# A nanobody against inositol monophosphatase

A proline follows two glycines in a surface loop of the target, an inositol monophosphatase from Gammaproteobacteria. Lysine-bearing helices lie nearby.

Target sequence: MQPMVNLALRVLREAGEELVHAVERFDFERSSDQDISKFVADSAIRTEKTIIFKLRKHFPEDTFQGRETGTSNNEEQTGNTWLINPLEGQENFRSGLPVYSLVLACQIAGKTEHALIINPVTGQEFTASRGRGAELSGRRMRASSKTKLSQAIVGIKFPGLAQDERNDRIRARIGNLSQQTRMIRALGDDALTLAHLAAGHMDAAWLNNVDSLTLQAGALIAKEAGVLLTDFSGGPDFESEGDVIASNPKLLKSVIKGSL

Starting nanobody: DVQLVESGGGLVQAGGSLRLSCAASGFTFSTYNLYWGRQAPGKGREWVSGIIPEADLEYYASSVKGRFTISRDNAKNTLYLQMNNLKPEDTALYYCATKNYRPSSRRYGRLYWGQGTQVTVSS

Every structure and binding effect here is computed, not measured. Numbering is sequential along each chain, with no antibody scheme.

That proline, target P236, initially meets binder Y35, W47 and Y59. The binder's CDR2 loop reaches target P249 and K253, while CDR3 lies against target K223 and E224. Each candidate edits the baseline, the best binder so far.

## CDR1 and CDR3

Problem: Binder T31, in CDR1, has no steady target contact. What does T to D at position 31 do?

Solution: The edit is predicted to be neutral, and the baseline stays. D31 finds no partner either, while binder Y101 loses contact with target L228.

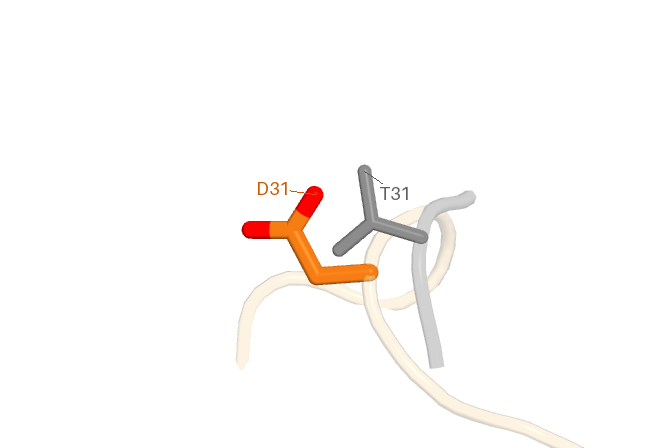
T to D at position 31, with no target residue nearby; close-ups show old side chains in gray, new ones in orange and target residues in blue. Here and below, any dashes link polar atoms that lie close in one sampled model; only those that persist from model to model count as bonds in the text.

Problem: In CDR3, Y108 rests against target R130, K223 and E224, with a backbone hydrogen bond to R130. How does Y to W at position 108 fare?

Solution: This candidate is a poorer predicted binder and is dropped. It cannot be placed reliably, so crowding by the larger ring is only a guess.

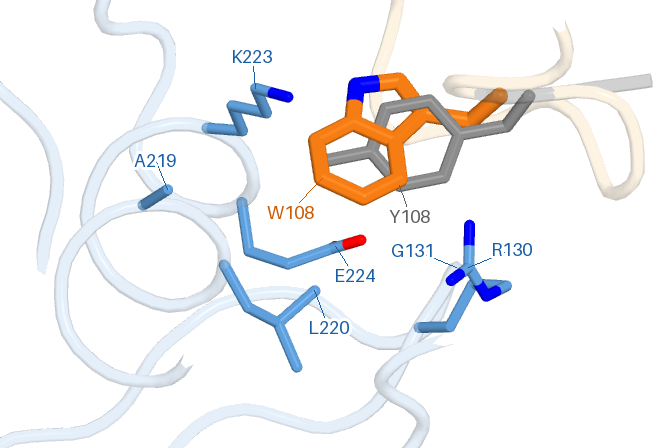
Y to W at position 108, with target R130, K223 and E224.

Problem: Y101, also in CDR3, touches target K223 and L228. What follows from Y to D at position 101?

Solution: The modelled interface improves, and D101 enters the baseline. It gives up L228 but forms a salt bridge with K223, suggesting that this lysine prefers an opposite charge to a ring.

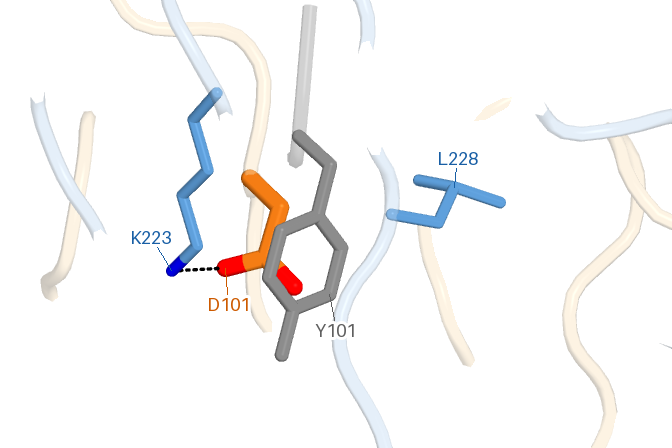
Y to D at position 101, with target K223 and L228.

## Around the target's prolines

Problem: E54 in CDR2 lies against target P249. What about E to V at position 54?

Solution: The candidate is predicted to bind more weakly, so E54 stays. Valine still touches P249, leaving the result unexplained by contacts. Negative charge may suit this lysine-rich surface.

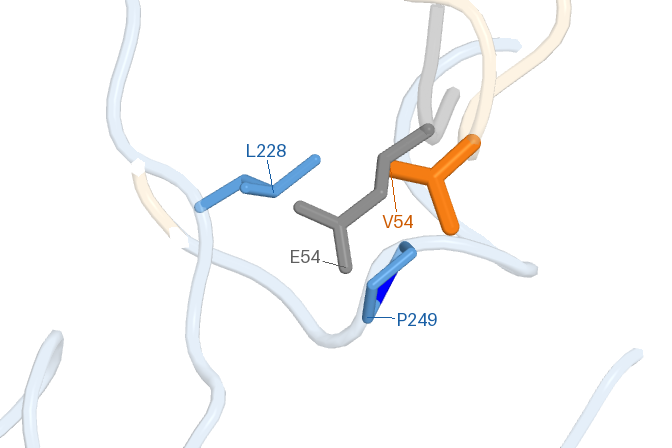
E to V at position 54, with target L228 and P249.

Problem: L34 in CDR1 has no regular target partner. Does L to M at position 34 matter?

Solution: Predicted binding is about the same, and the edit is not kept. M34 also stays clear of the target, though binder A55 loses target P249.

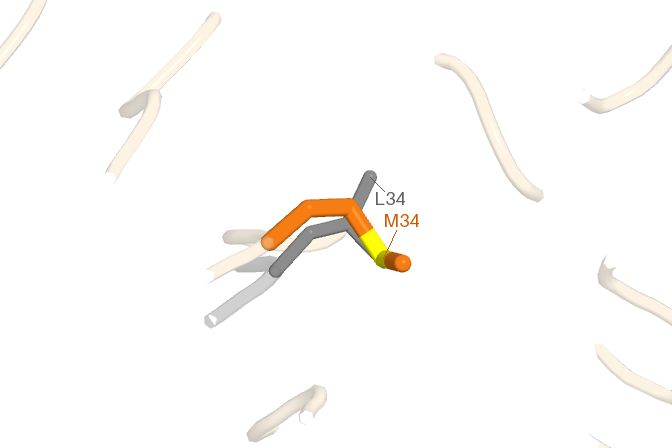
L to M at position 34, with no target residue nearby.

Problem: Its neighbour Y35 sits against target P236. What happens with Y to I at position 35?

Solution: The modelled interface deteriorates sharply, and Y35 is retained. No dependable pose emerges. Aromatic rings stack well on proline, which a branched isoleucine probably cannot imitate.

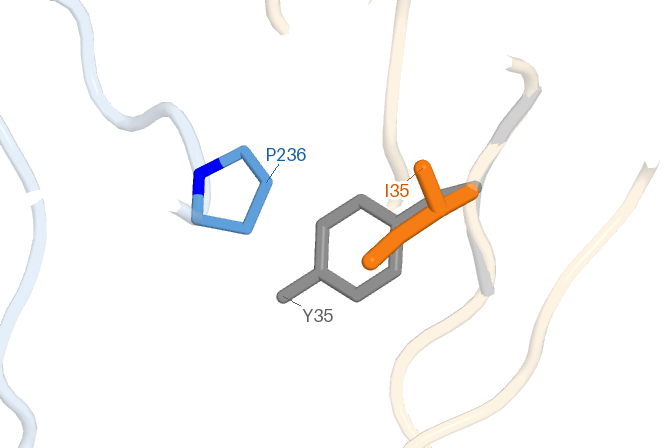
Y to I at position 35, overlaid on the earlier design's pose, with target P236.

## The periphery and the glycine loop

Problem: R107 in CDR3 makes no lasting target contact. What is the effect of R to L at position 107?

Solution: The candidate is predicted to bind more tightly and becomes the baseline. L107 has no steady partner either, but binder P103 gains target L220. The effect may be indirect, through loop shape or reduced positive charge.

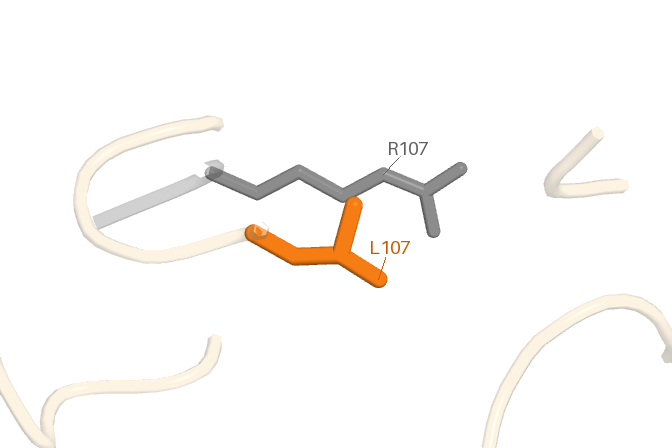
R to L at position 107, with no target residue nearby.

Problem: Y59 in CDR2 lies along target S233, G234 and G235. How does Y to R at position 59 compare?

Solution: It is computed to be strongly unfavorable and is discarded. Arginine hydrogen-bonds to the S233 backbone and touches target I256, which binder L57 loses. These contacts apparently cannot replace a flat ring over the glycines.

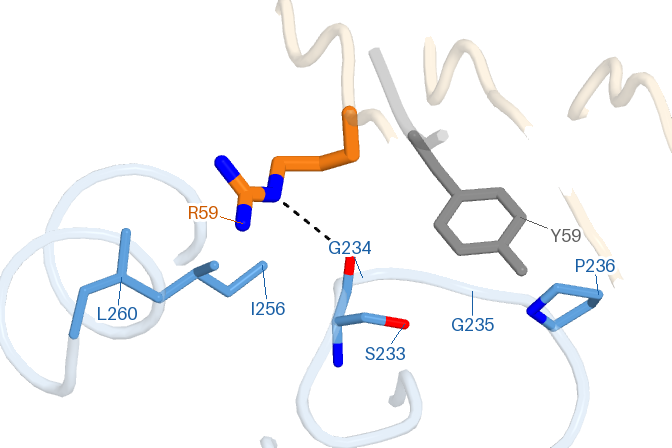
Y to R at position 59, with target S233 through P236 and I256.

Problem: Binder T31 still lacks a target partner. With D101 and L107 present, what does T to D at position 31 do?

Solution: The modelled interface is about as good as before, so T31 remains. D31 makes no steady contact, and binder P103 loses target L220.

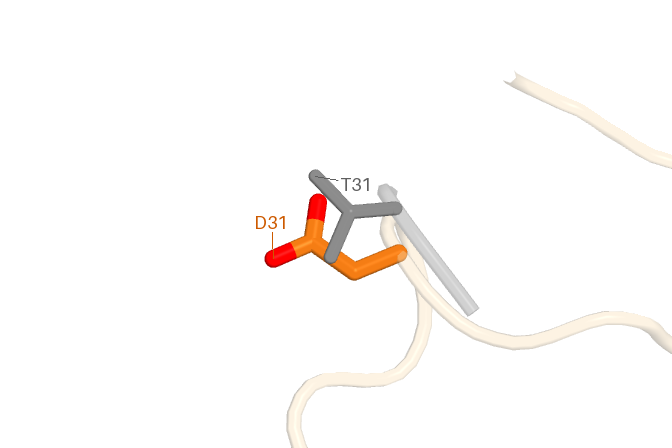
T to D at position 31, with no target residue close enough to draw.

## Facing the target's lysines

Problem: R110 in CDR3 only grazes target K111, a like charge. What comes of R to L at position 110?

Solution: The edit is predicted to be neutral and is not adopted. Leucine settles against K111, so neither this contact nor removing the charge seems to count for much.

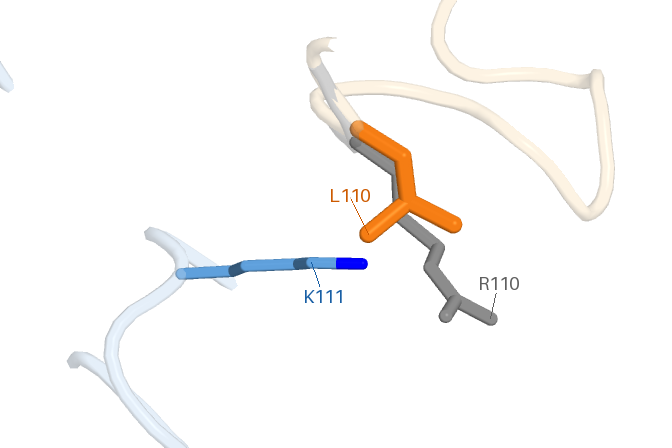
R to L at position 110, with target K111.

Problem: Binder D101 forms a salt bridge with target K223. How does D to N at position 101 fare?

Solution: This is a far poorer predicted binder, and D101 stays. Asparagine holds no steady contact, and binder P103 loses target L220 and K223. Since the two side chains are similar in size, the missing charge is the likely cause.

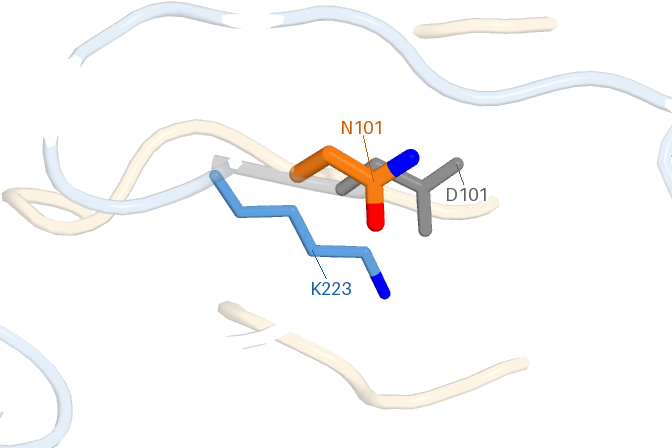
D to N at position 101, with target K223.

## The CDR2 surface

Problem: Binder A55 nestles against target P249 and L252. What follows from A to Y at position 55?

Solution: The edit is predicted to be highly deleterious and is rejected. Tyrosine touches target L228 and P249, the binder shifts, and its D56 loses both the salt bridge and the backbone hydrogen bond to target K253. The ring probably needs too much room.

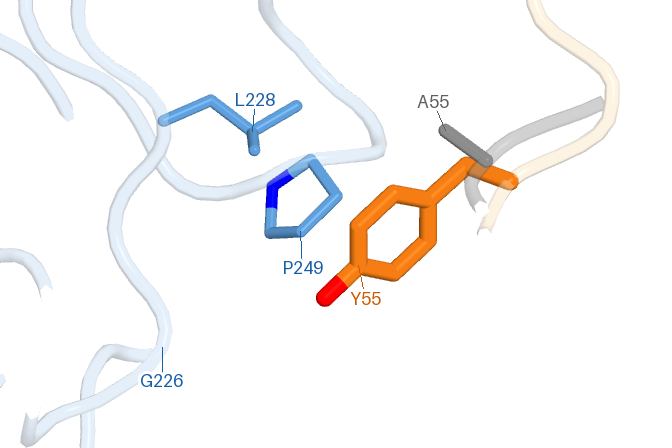
A to Y at position 55, with the old binder overlaid on the new pose beside target G226, L228 and P249.

Problem: Binder Y59 covers target S233 through G235. What about Y to N at position 59?

Solution: The candidate is predicted to bind more weakly, leaving the baseline unchanged. Asparagine hydrogen-bonds to the S233 backbone, while binder D56 loses its salt bridge to target K253. As with arginine, a hydrogen bond seems a poor trade for the ring's broad contact.

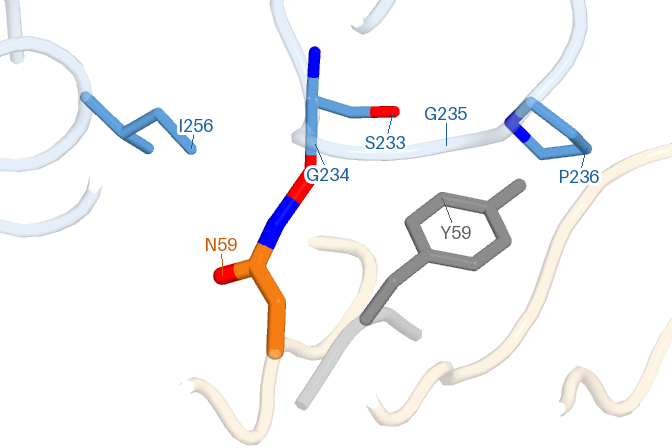
Y to N at position 59, with target S233 through P236 and I256.

## The loops around target K223 and L228

Problem: Binder D101 pairs with target K223. With L107 present, what does the reverse edit, D to Y at position 101, do?

Solution: The modelled interface deteriorates greatly, so aspartate is kept. Tyrosine touches target K223 and L228, but the pose moves and binder P103 loses target L220 and K223. This again points to the salt bridge.

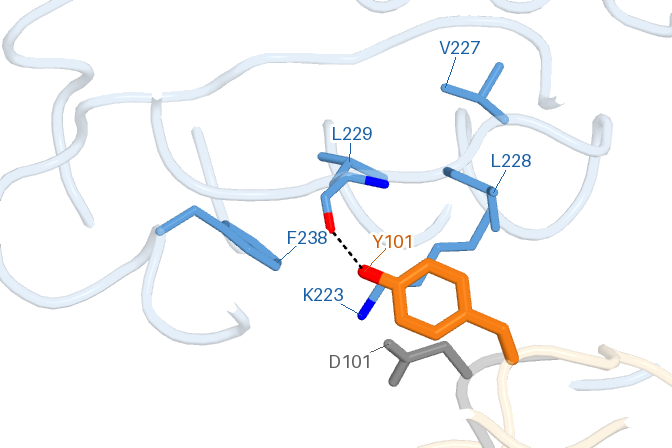
D to Y at position 101, with target K223, L228 and F238.

Problem: N33 in CDR1 has no consistent target contact. What is the effect of N to D at position 33?

Solution: It is computed to be favorable, and D33 joins the baseline. It has no steady contact itself, but binder Y108 now touches and hydrogen-bonds to target E224. Binder A55 and P103 lose target P249 and L220, respectively. A subtle repositioning or longer-range attraction to the lysines may be responsible.

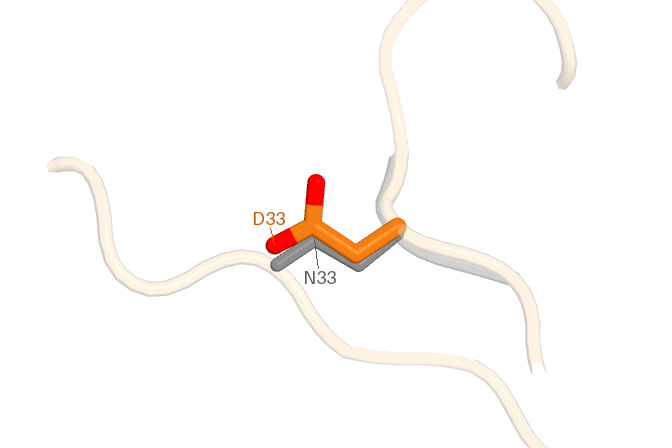
N to D at position 33, with no target residue nearby.

Problem: Binder A55 now touches only target L252. How does A to Y at position 55 fare in this setting?

Solution: The candidate is predicted to bind much more weakly and is set aside. Tyrosine again reaches target L228 and P249, while binder E54 loses P249, binder D56 its salt bridge and binder Y108 its hydrogen bond. Bulk here seems to disrupt other contacts in either setting.

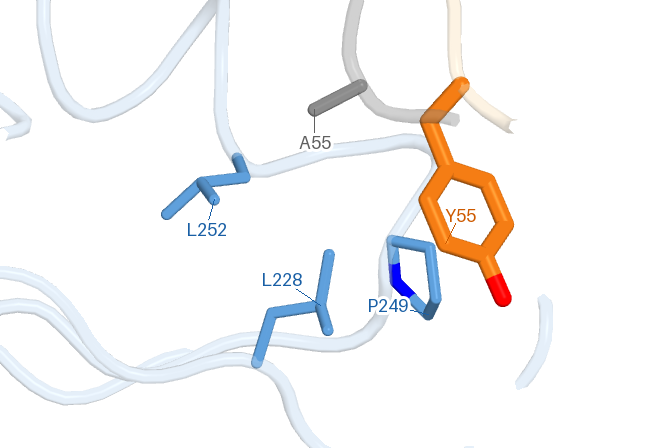
A to Y at position 55, with target L228, P249 and L252.

Problem: R102 in CDR3 leans on target L228. What happens with R to K at position 102?

Solution: The edit is predicted to be deleterious, and R102 remains. Lysine has no steady contact, and binder Y108 trades target E224 for K223. With charge preserved, arginine's reach and flat end probably make the difference.

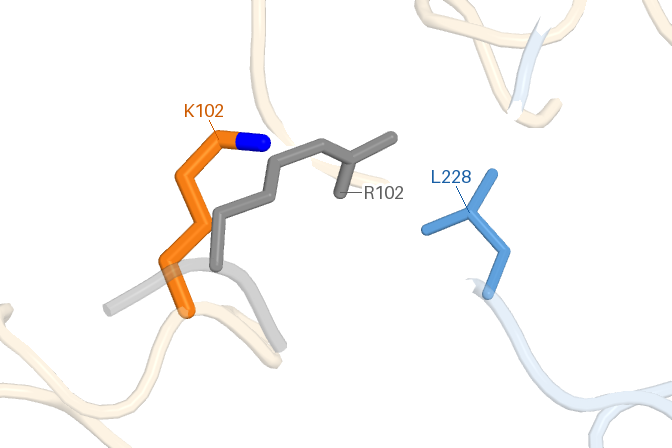
R to K at position 102, with target L228.

## The whole interface

The best design carries N to D at position 33, Y to D at position 101 and R to L at position 107. It is a far better predicted binder than the start, with a confidently modelled interface.

Final sequence: DVQLVESGGGLVQAGGSLRLSCAASGFTFSTYDLYWGRQAPGKGREWVSGIIPEADLEYYASSVKGRFTISRDNAKNTLYLQMNNLKPEDTALYYCATKNDRPSSRLYGRLYWGQGTQVTVSS

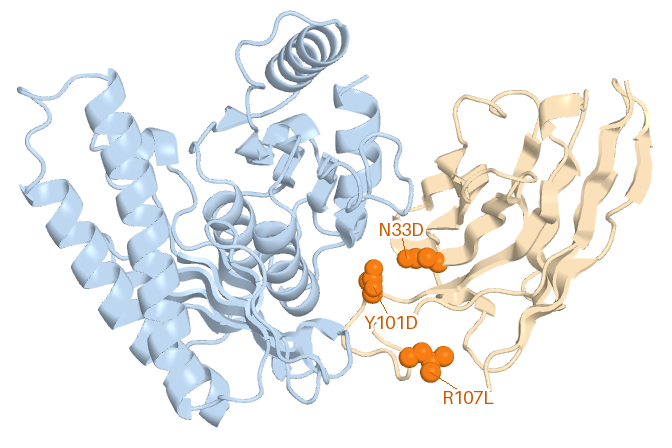
The final complex, with the target in pale blue, the binder in pale orange and side chains that differ from the start as orange spheres.

The predictions favor a negative charge at binder position 101, opposite target K223, and tyrosines at positions 35 and 59, against the target's proline and glycines. In CDR2 they favor E54 and a small residue at 55, which leaves binder D56 paired with target K253. In CDR3 they favor R102 against target L228, and Y108 against target R130 and E224.

Away from direct contact, binder D33 and L107 are predicted to help. Both make the binder less positive, but similar charge changes at 31 and 110 are neutral, so location appears to matter. The modelled results argue against bulk at 55, tryptophan at 108, removing the charge at 54 or 101, and giving up the rings at 35 and 59, even where a new hydrogen bond forms.